Side-chain substitutions in a minibinder against xanthine-guanine phosphoribosyltransferase

A site built largely from strands and loops presents hydrophobic side chains interspersed with polar backbone groups, and a binder must cover the former without leaving the latter cut off from water and unpaired. Xanthine-guanine phosphoribosyltransferase from Nitrobacter hamburgensis posed this problem to a 69-residue helical minibinder. All structures and changes in binding described here were computed, not measured.

Target sequence: MTANTTPGKAFPVSWDQFHRDCRALTWRLNETGPFHAVVAITRGGLVPAAIVARELGVRVIDTVCIVSYDHNQKSELKVLKDISDATAKLGGGTGKGLLIVDDLVDTGATARVVRAMIPDAHFAAVYAKPLGKPLVDTFITEVSQDTWIYFPWDLDLAFAPPLRDGAA

Starting binder: HLSLEEKRKEMVKHLLSSARALIADPEENPEELERMYDFMKENGDVLARLDPSFEPVYQRVKELVEAMQ

Folding the sequences together gives this model.
Amino acid sequence: MTANTTPGKAFPVSWDQFHRDCRALTWRLNETGPFHAVVAITRGGLVPAAIVARELGVRVIDTVCIVSYDHNQKSELKVLKDISDATAKLGGGTGKGLLIVDDLVDTGATARVVRAMIPDAHFAAVYAKPLGKPLVDTFITEVSQDTWIYFPWDLDLAFAPPLRDGAA
Amino acid sequence: HLSLEEKRKEMVKHLLSSARALIADPEENPEELERMYDFMKENGDVLARLDPSFEPVYQRVKELVEAMQ
Repeated sequence: MTANTTPGKAFPVSWDQFHRDCRALTWRLNETGPFHAVVAITRGGLVPAAIVARELGVRVIDTVCIVSYDHNQKSELKVLKDISDATAKLGGGTGKGLLIVDDLVDTGATARVVRAMIPDAHFAAVYAKPLGKPLVDTFITEVSQDTWIYFPWDLDLAFAPPLRDGAA
Repeated sequence: HLSLEEKRKEMVKHLLSSARALIADPEENPEELERMYDFMKENGDVLARLDPSFEPVYQRVKELVEAMQ
């Protein structure tokens, strides 16, 4: 059976629009704080976390790296990097006063893992889809589950410089 | 069997198909049309390289958005 999967609606995001959405997210978060540290979910969370942390005046930034691993036609999640002991201590062991930042919460699978690790943290995402929305405390825009988001960095890998530069 | 480059070209085809839908009814979703314009303007060199039909679609989006300003 050939899958007739026409991708859903496009939601393209320029750098300028992404920056504005991160600023809007920061304004919303400022009403919730203060926060002791920002925890970015890598890699998509790195850009919004940098903006949000700077604008909120939060100087401690840490990361969690979670990857998908396909095994027996099942997607499994693996934590490659947890927060540091110093960050965990700032969160009182349960994440209280920590701010998690991601770019998108889609199915919520990553969010469930992070919530189990630091259940009392505040979870923010720039965008949310319906399946992930219940796992997010603060977001700016909900898009439909089948929407294809084009982040400003999604085309970067196609832009490698030519190998035949005259300097060689 | 799709290479990484073929996958990127399919992404751009999808983006342009969505842009054409916005062009067909610009008053229905003016905010989405402006979002598309900003993305295309920012990424124009790469999009043009990946799909030769980019330029006429971009020019039409640009005309419609600028007419709304």

Two binder helices faced the site. On helix 1, M11, H14 and L15 lay against a patch that included target A10, P12, W148 and Y150. Helix 2 ran from the target strand carrying K9 and P12 to the loop carrying L155. This design was the first running best.

1. The R8K variant was assessed first, and its predicted binding was on par with that of the running best. On helix 1, arginine had touched target A158, whereas lysine hydrogen-bonded to the backbone of target L157. The charge was preserved and one loop contact replaced another, apparently an even exchange. R8 was retained.

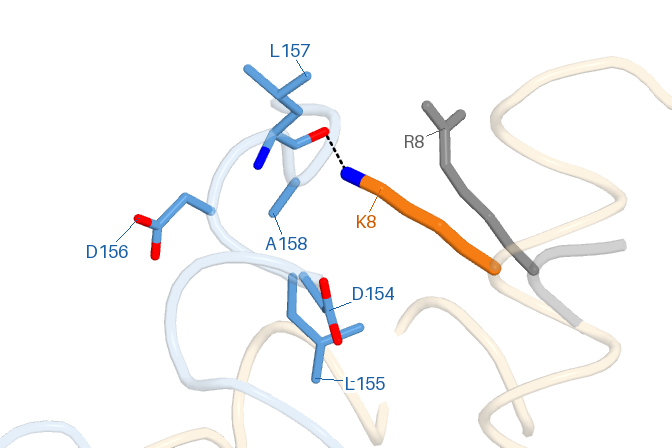
Binder R8K is shown near target L157 and A158, with the old side chain gray, the new one orange and target residues blue. The close-ups each come from a single predicted structure, whose polar contacts are dashed; the text follows the consensus of the predictions, so the two can differ.

2. N43L was tried, and modelled binding held steady. On helix 2, asparagine had rested against target L155, while the similarly sized but nonpolar leucine met target P152. Added hydrophobicity seemed to offer no net advantage here, and N43 stayed.

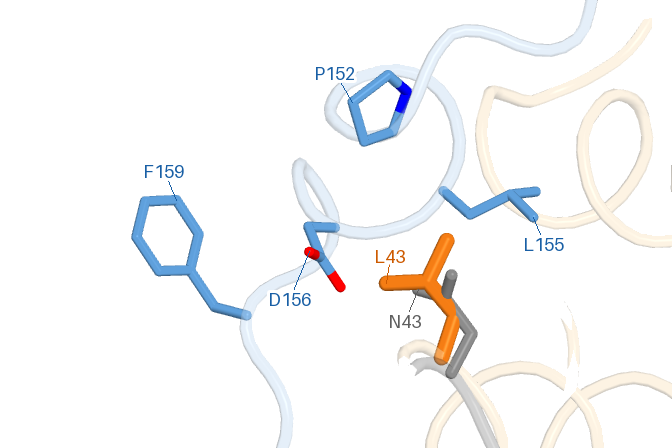
Binder N43L is shown with target P152 and L155.

3. Set against the running best, F39Y was indistinguishable in predicted binding. Both rings reached from helix 2 to target P12, V13, Y150 and L155. The added hydroxyl found no hydrogen-bond partner on the target, which suggested that the ring did the work. F39 was kept.

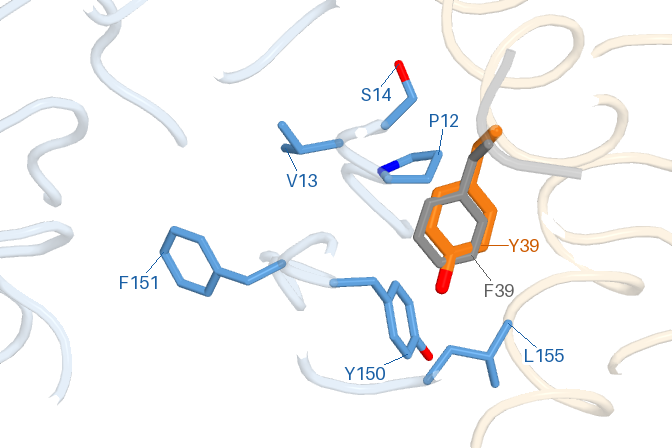
Binder F39Y is shown among target P12, V13, Y150 and L155.

4. For N43Q, predicted binding was stronger than that of the running best. Asparagine had only touched target L155, but glutamine, longer by a methylene group, hydrogen-bonded to the backbone of target P152. Binder M11 and V12 meanwhile gained contact with target L155. The extra reach probably let the amide pair with an otherwise distant carbonyl, and N43Q was carried forward.

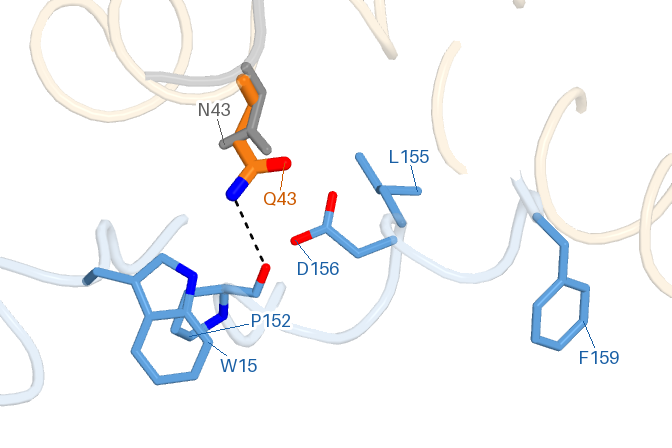
Binder N43Q is shown beside target P152 and L155.

5. With R8V, binding stayed level in the model. Arginine, which now lay against target L157, gave way to a valine touching target A158. Binder M11 and V12 lost target L155, while helix 2 gained loop contacts. A positive charge at position 8 appeared dispensable, but the substitution was not adopted.

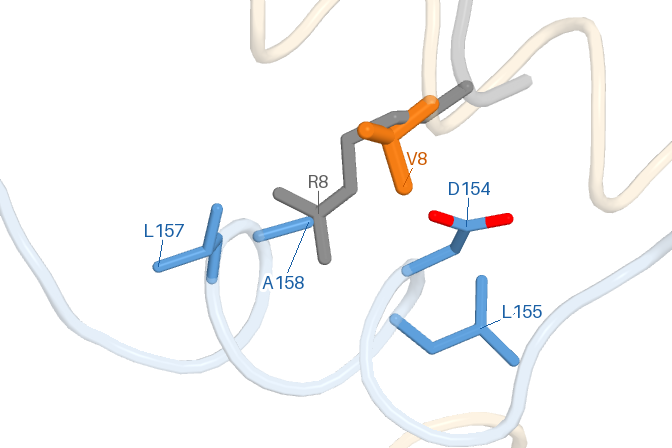
Binder R8V is shown with target L157 and A158.

6. D45E was compared with the running best, and its predicted binding was equivalent. Neither acid at this helix 2 position made a lasting contact with the target, so the longer side chain presumably had nothing to engage. D45 remained.

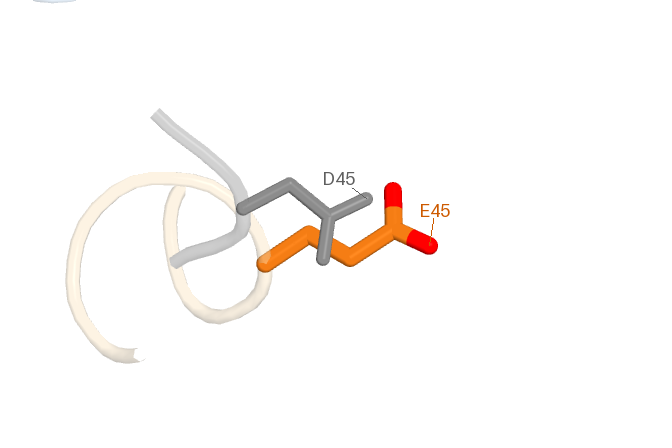
Binder D45E is shown with no target residue near enough to draw.

7. The H14F variant was predicted to bind more strongly than the running best. On helix 1, histidine had touched target P7, A10, W148 and Y150, with hydrogen bonds to Y150 and the G8 backbone. Phenylalanine gave up those bonds and lay against target G8, K9, A10, W148 and Y150. A nonpolar ring probably suited this aromatic patch, where histidine's bonds may barely have repaid the cost of shedding water. H14F joined N43Q in the running best.

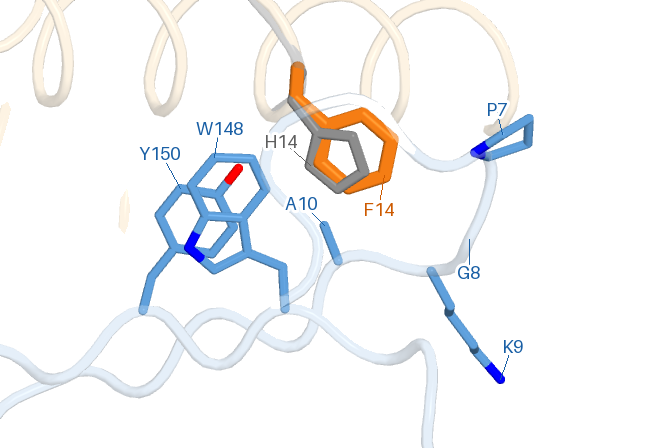
Binder H14F is shown among target G8, K9, A10, W148 and Y150.

8. Q43L was tried, and modelled binding dropped. Leucine touched target D156 but could not reproduce glutamine's hydrogen bond to the target P152 backbone. The result supported the inference that this polar contact mattered, and Q43 was kept.

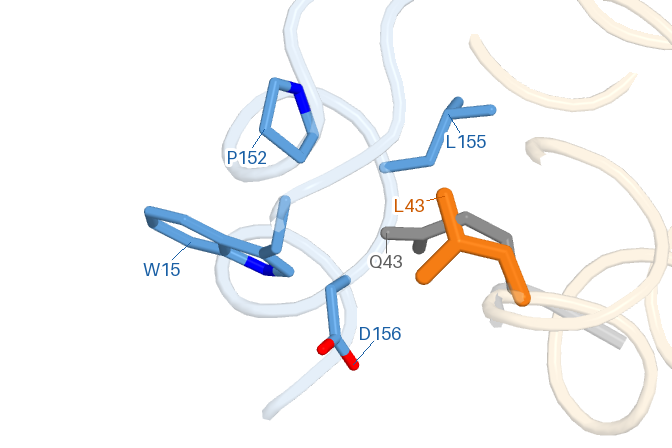
Binder Q43L is shown near target P152 and D156.

9. Against the running best, the reversion Q43N was probably inferior in predicted binding. Asparagine returned to target L155, and the bond to the target P152 backbone disappeared. Although less certain, this result suggested that the amide needed glutamine's length. Q43 again stayed.

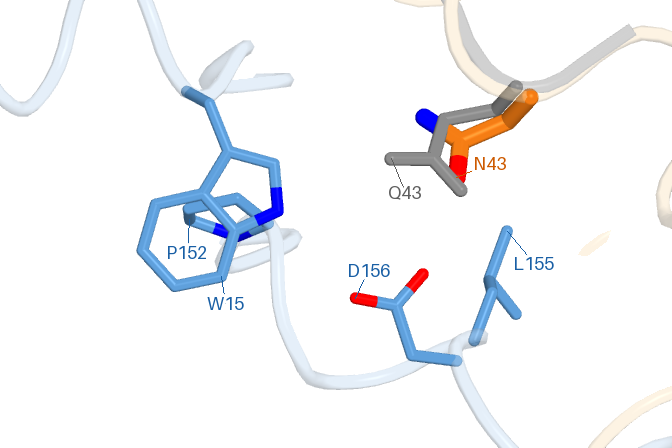
Binder Q43N is shown with target P152 and L155.

10. For F39W, predicted binding was far weaker than that of the running best. Phenylalanine had fitted among target P12, V13, Y150 and L155, but the tryptophan variant could not be placed reliably on the target. The double ring may have been too bulky, although there were no dependable contacts to confirm this. F39 was retained.

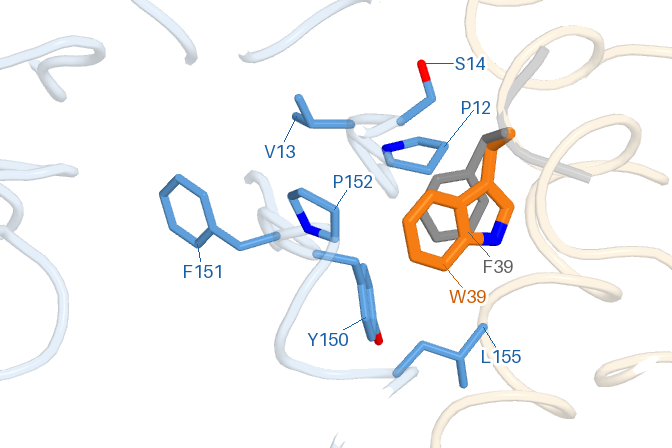
The site of binder F39W is shown with target P12, V13, Y150 and L155.

11. When F14W was tried, computed binding fell. Tryptophan kept contact with target W148 but left G8, K9, A10 and Y150 for A3 and N4, near the target's amino terminus. The larger ring apparently could not sit where phenylalanine had, and it was discarded.

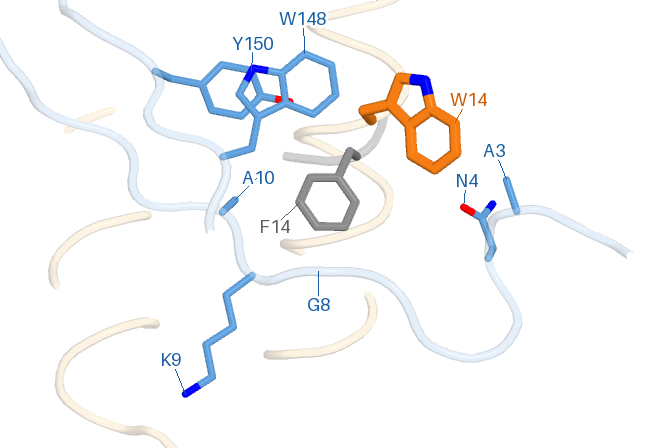
Binder F14W is shown with target A3, N4, A10, W148 and Y150.

12. F14I was set against the running best, and its predicted binding was inferior. Of phenylalanine's partners, isoleucine retained only target W148. Hydrophobicity alone therefore seemed insufficient, perhaps because a short, branched side chain could not span the patch as a flat ring did. F14 stayed.

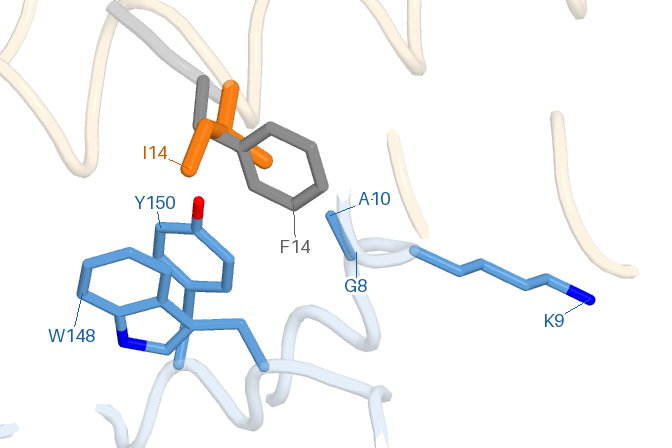
Binder F14I is shown near target A10, W148 and Y150.

13. The V46R variant was predicted to bind more weakly than the running best. On helix 2, valine had touched target L155. Arginine kept that contact, hydrogen-bonded to the same residue's backbone, reached target F159 and formed a salt bridge with target D156, while binder R8 lost its bond to the target D154 backbone. The richer contacts did not explain the decline, though desolvating and ordering a long, charged side chain may have been costly. V46 was kept.

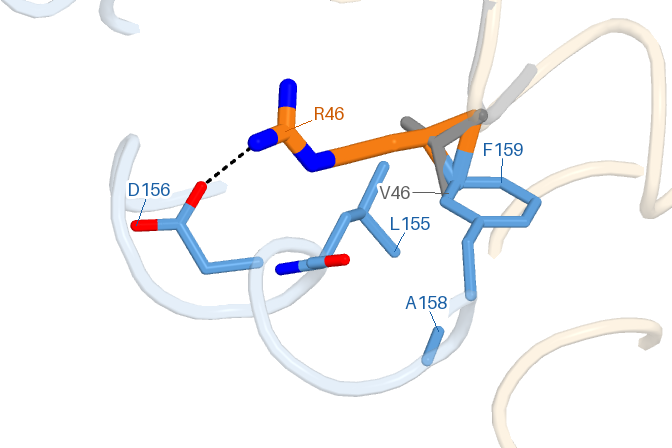
Binder V46R is shown with target L155, D156 and F159.

14. F14Y was tried, and modelled binding held steady. Tyrosine preserved phenylalanine's contacts and added a hydrogen bond to the backbone of target K9, while binder E32 lost its salt bridge to that lysine. The shared six-membered ring appeared to be the important feature, and F14 remained.

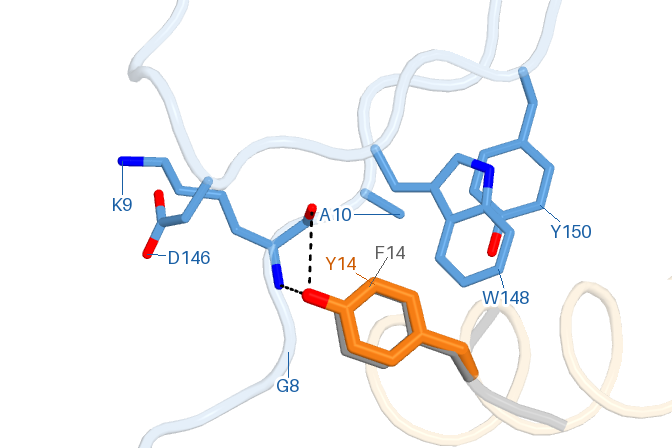
Binder F14Y is shown among target G8, K9, A10, W148 and Y150.

15. Compared with the running best, E32D was indistinguishable in predicted binding. Glutamate on helix 2 had formed a salt bridge with target K9, whereas the shorter aspartate had no persistent partner. Either that bridge contributed little, or a new one between binder R8 and target D156 compensated. E32 was retained.

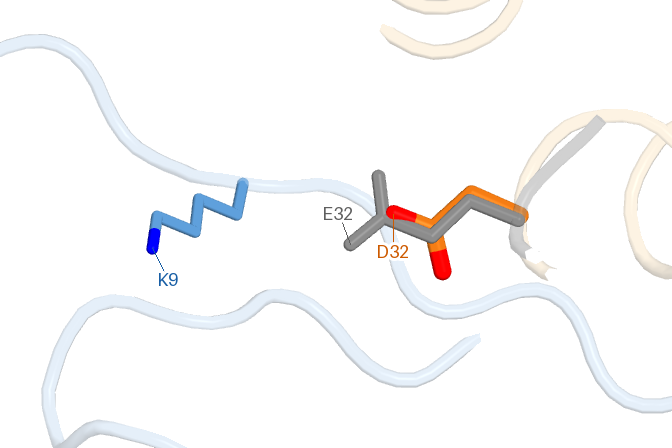
Binder E32D is shown with target K9.

16. For R35Y, predicted binding was far weaker than that of the running best. Arginine on helix 2 had lain along target F11, P12 and Q17. Tyrosine lost P12, reached target Y127 and hydrogen-bonded to target D21 and T141. The whole binder shifted, its M11 backbone losing a hydrogen bond to target Y150 and its F14 losing target W148. The new contacts seemingly came at the expense of the central interface, so R35 stayed.

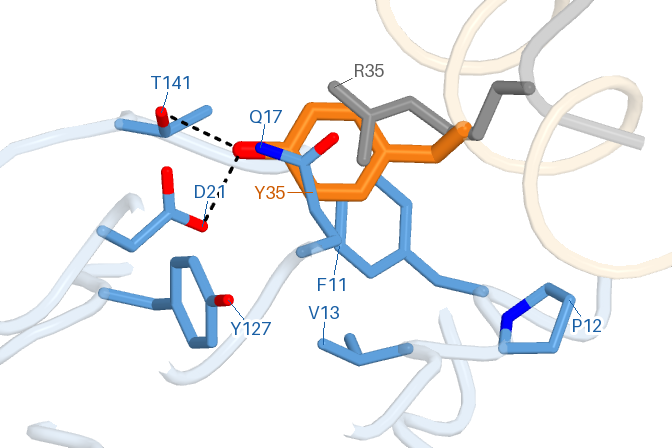
Binder R35Y is shown with target F11, P12, Q17, D21, Y127 and T141.

17. With F39M, modelled binding dropped sharply. Methionine still touched target P12 and L155 but no longer V13 or Y150, and the backbone of binder L15 lost its hydrogen bond to target Y150. A slender, flexible chain probably could not fill the space occupied by the ring. F39 was kept.

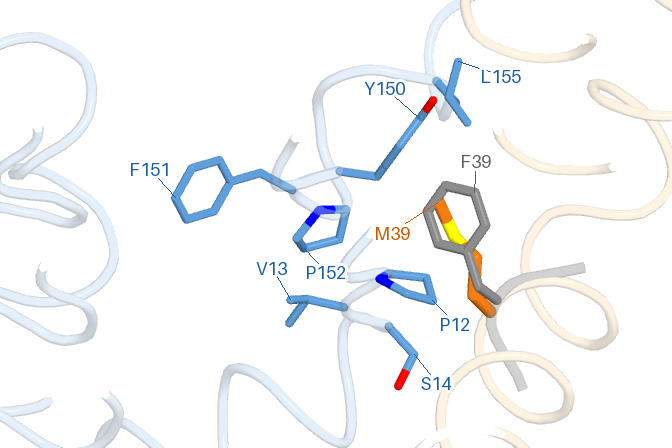
Binder F39M is shown among target P12, V13, Y150 and L155.

18. R8K was set against the running best, now carrying H14F/N43Q, and its predicted binding was slightly superior. Arginine had touched target L155 and hydrogen-bonded to the D154 backbone. Lysine lay against target L155 and L157 and bonded to the D156 backbone, while binder M11 regained target L155. Since R8K had been neutral in trial 1, its small benefit may have depended on the intervening substitutions. It was adopted.

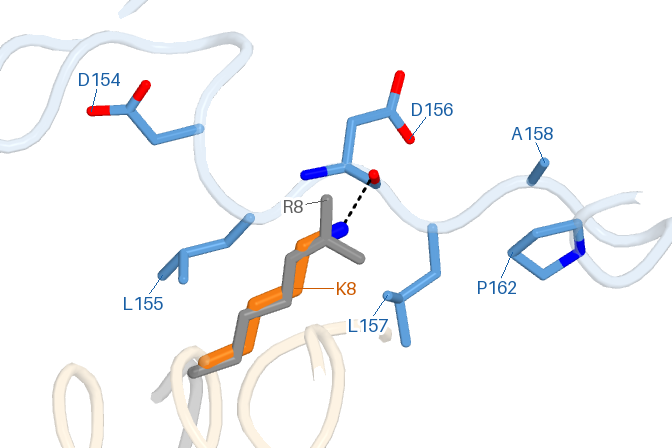
Binder R8K is shown beside target D154, L155, D156 and L157.

The best design overall was R8K/H14F/N43Q, which had a confidently modelled interface and was predicted to bind far better than the starting binder.

Final binder: HLSLEEKKKEMVKFLLSSARALIADPEENPEELERMYDFMKEQGDVLARLDPSFEPVYQRVKELVEAMQ

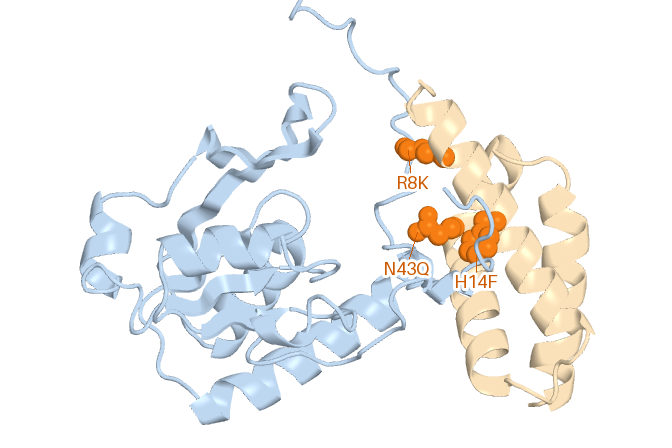
The final complex is shown with the target pale blue, the binder pale orange and the R8K/H14F/N43Q side chains as orange spheres.

The predictions favored six-membered aromatic rings at binder positions 14 and 39, the first against target A10, W148 and Y150 and the second among target P12, V13, Y150 and L155. Phenylalanine and tyrosine served about equally at both. They also favored glutamine at position 43, where it reached the target P152 backbone, arginine over tyrosine at 35, and valine over arginine at 46. Binder M11, V12, L15, M36 and L50 supplied further nonpolar contact, and E42 bonded to the target W15 backbone, but these positions were not varied. Position 8 was tolerant, with a slight preference for lysine in the final setting, and either acid served at 32 and 45.

The choices to avoid, by these predictions, were tryptophan at either aromatic position, isoleucine at 14, methionine at 39, and leucine or probably asparagine at 43. Extra hydrogen bonds and salt bridges did not reliably improve modelled binding, and side chains whose size and shape fitted the existing pose generally fared best.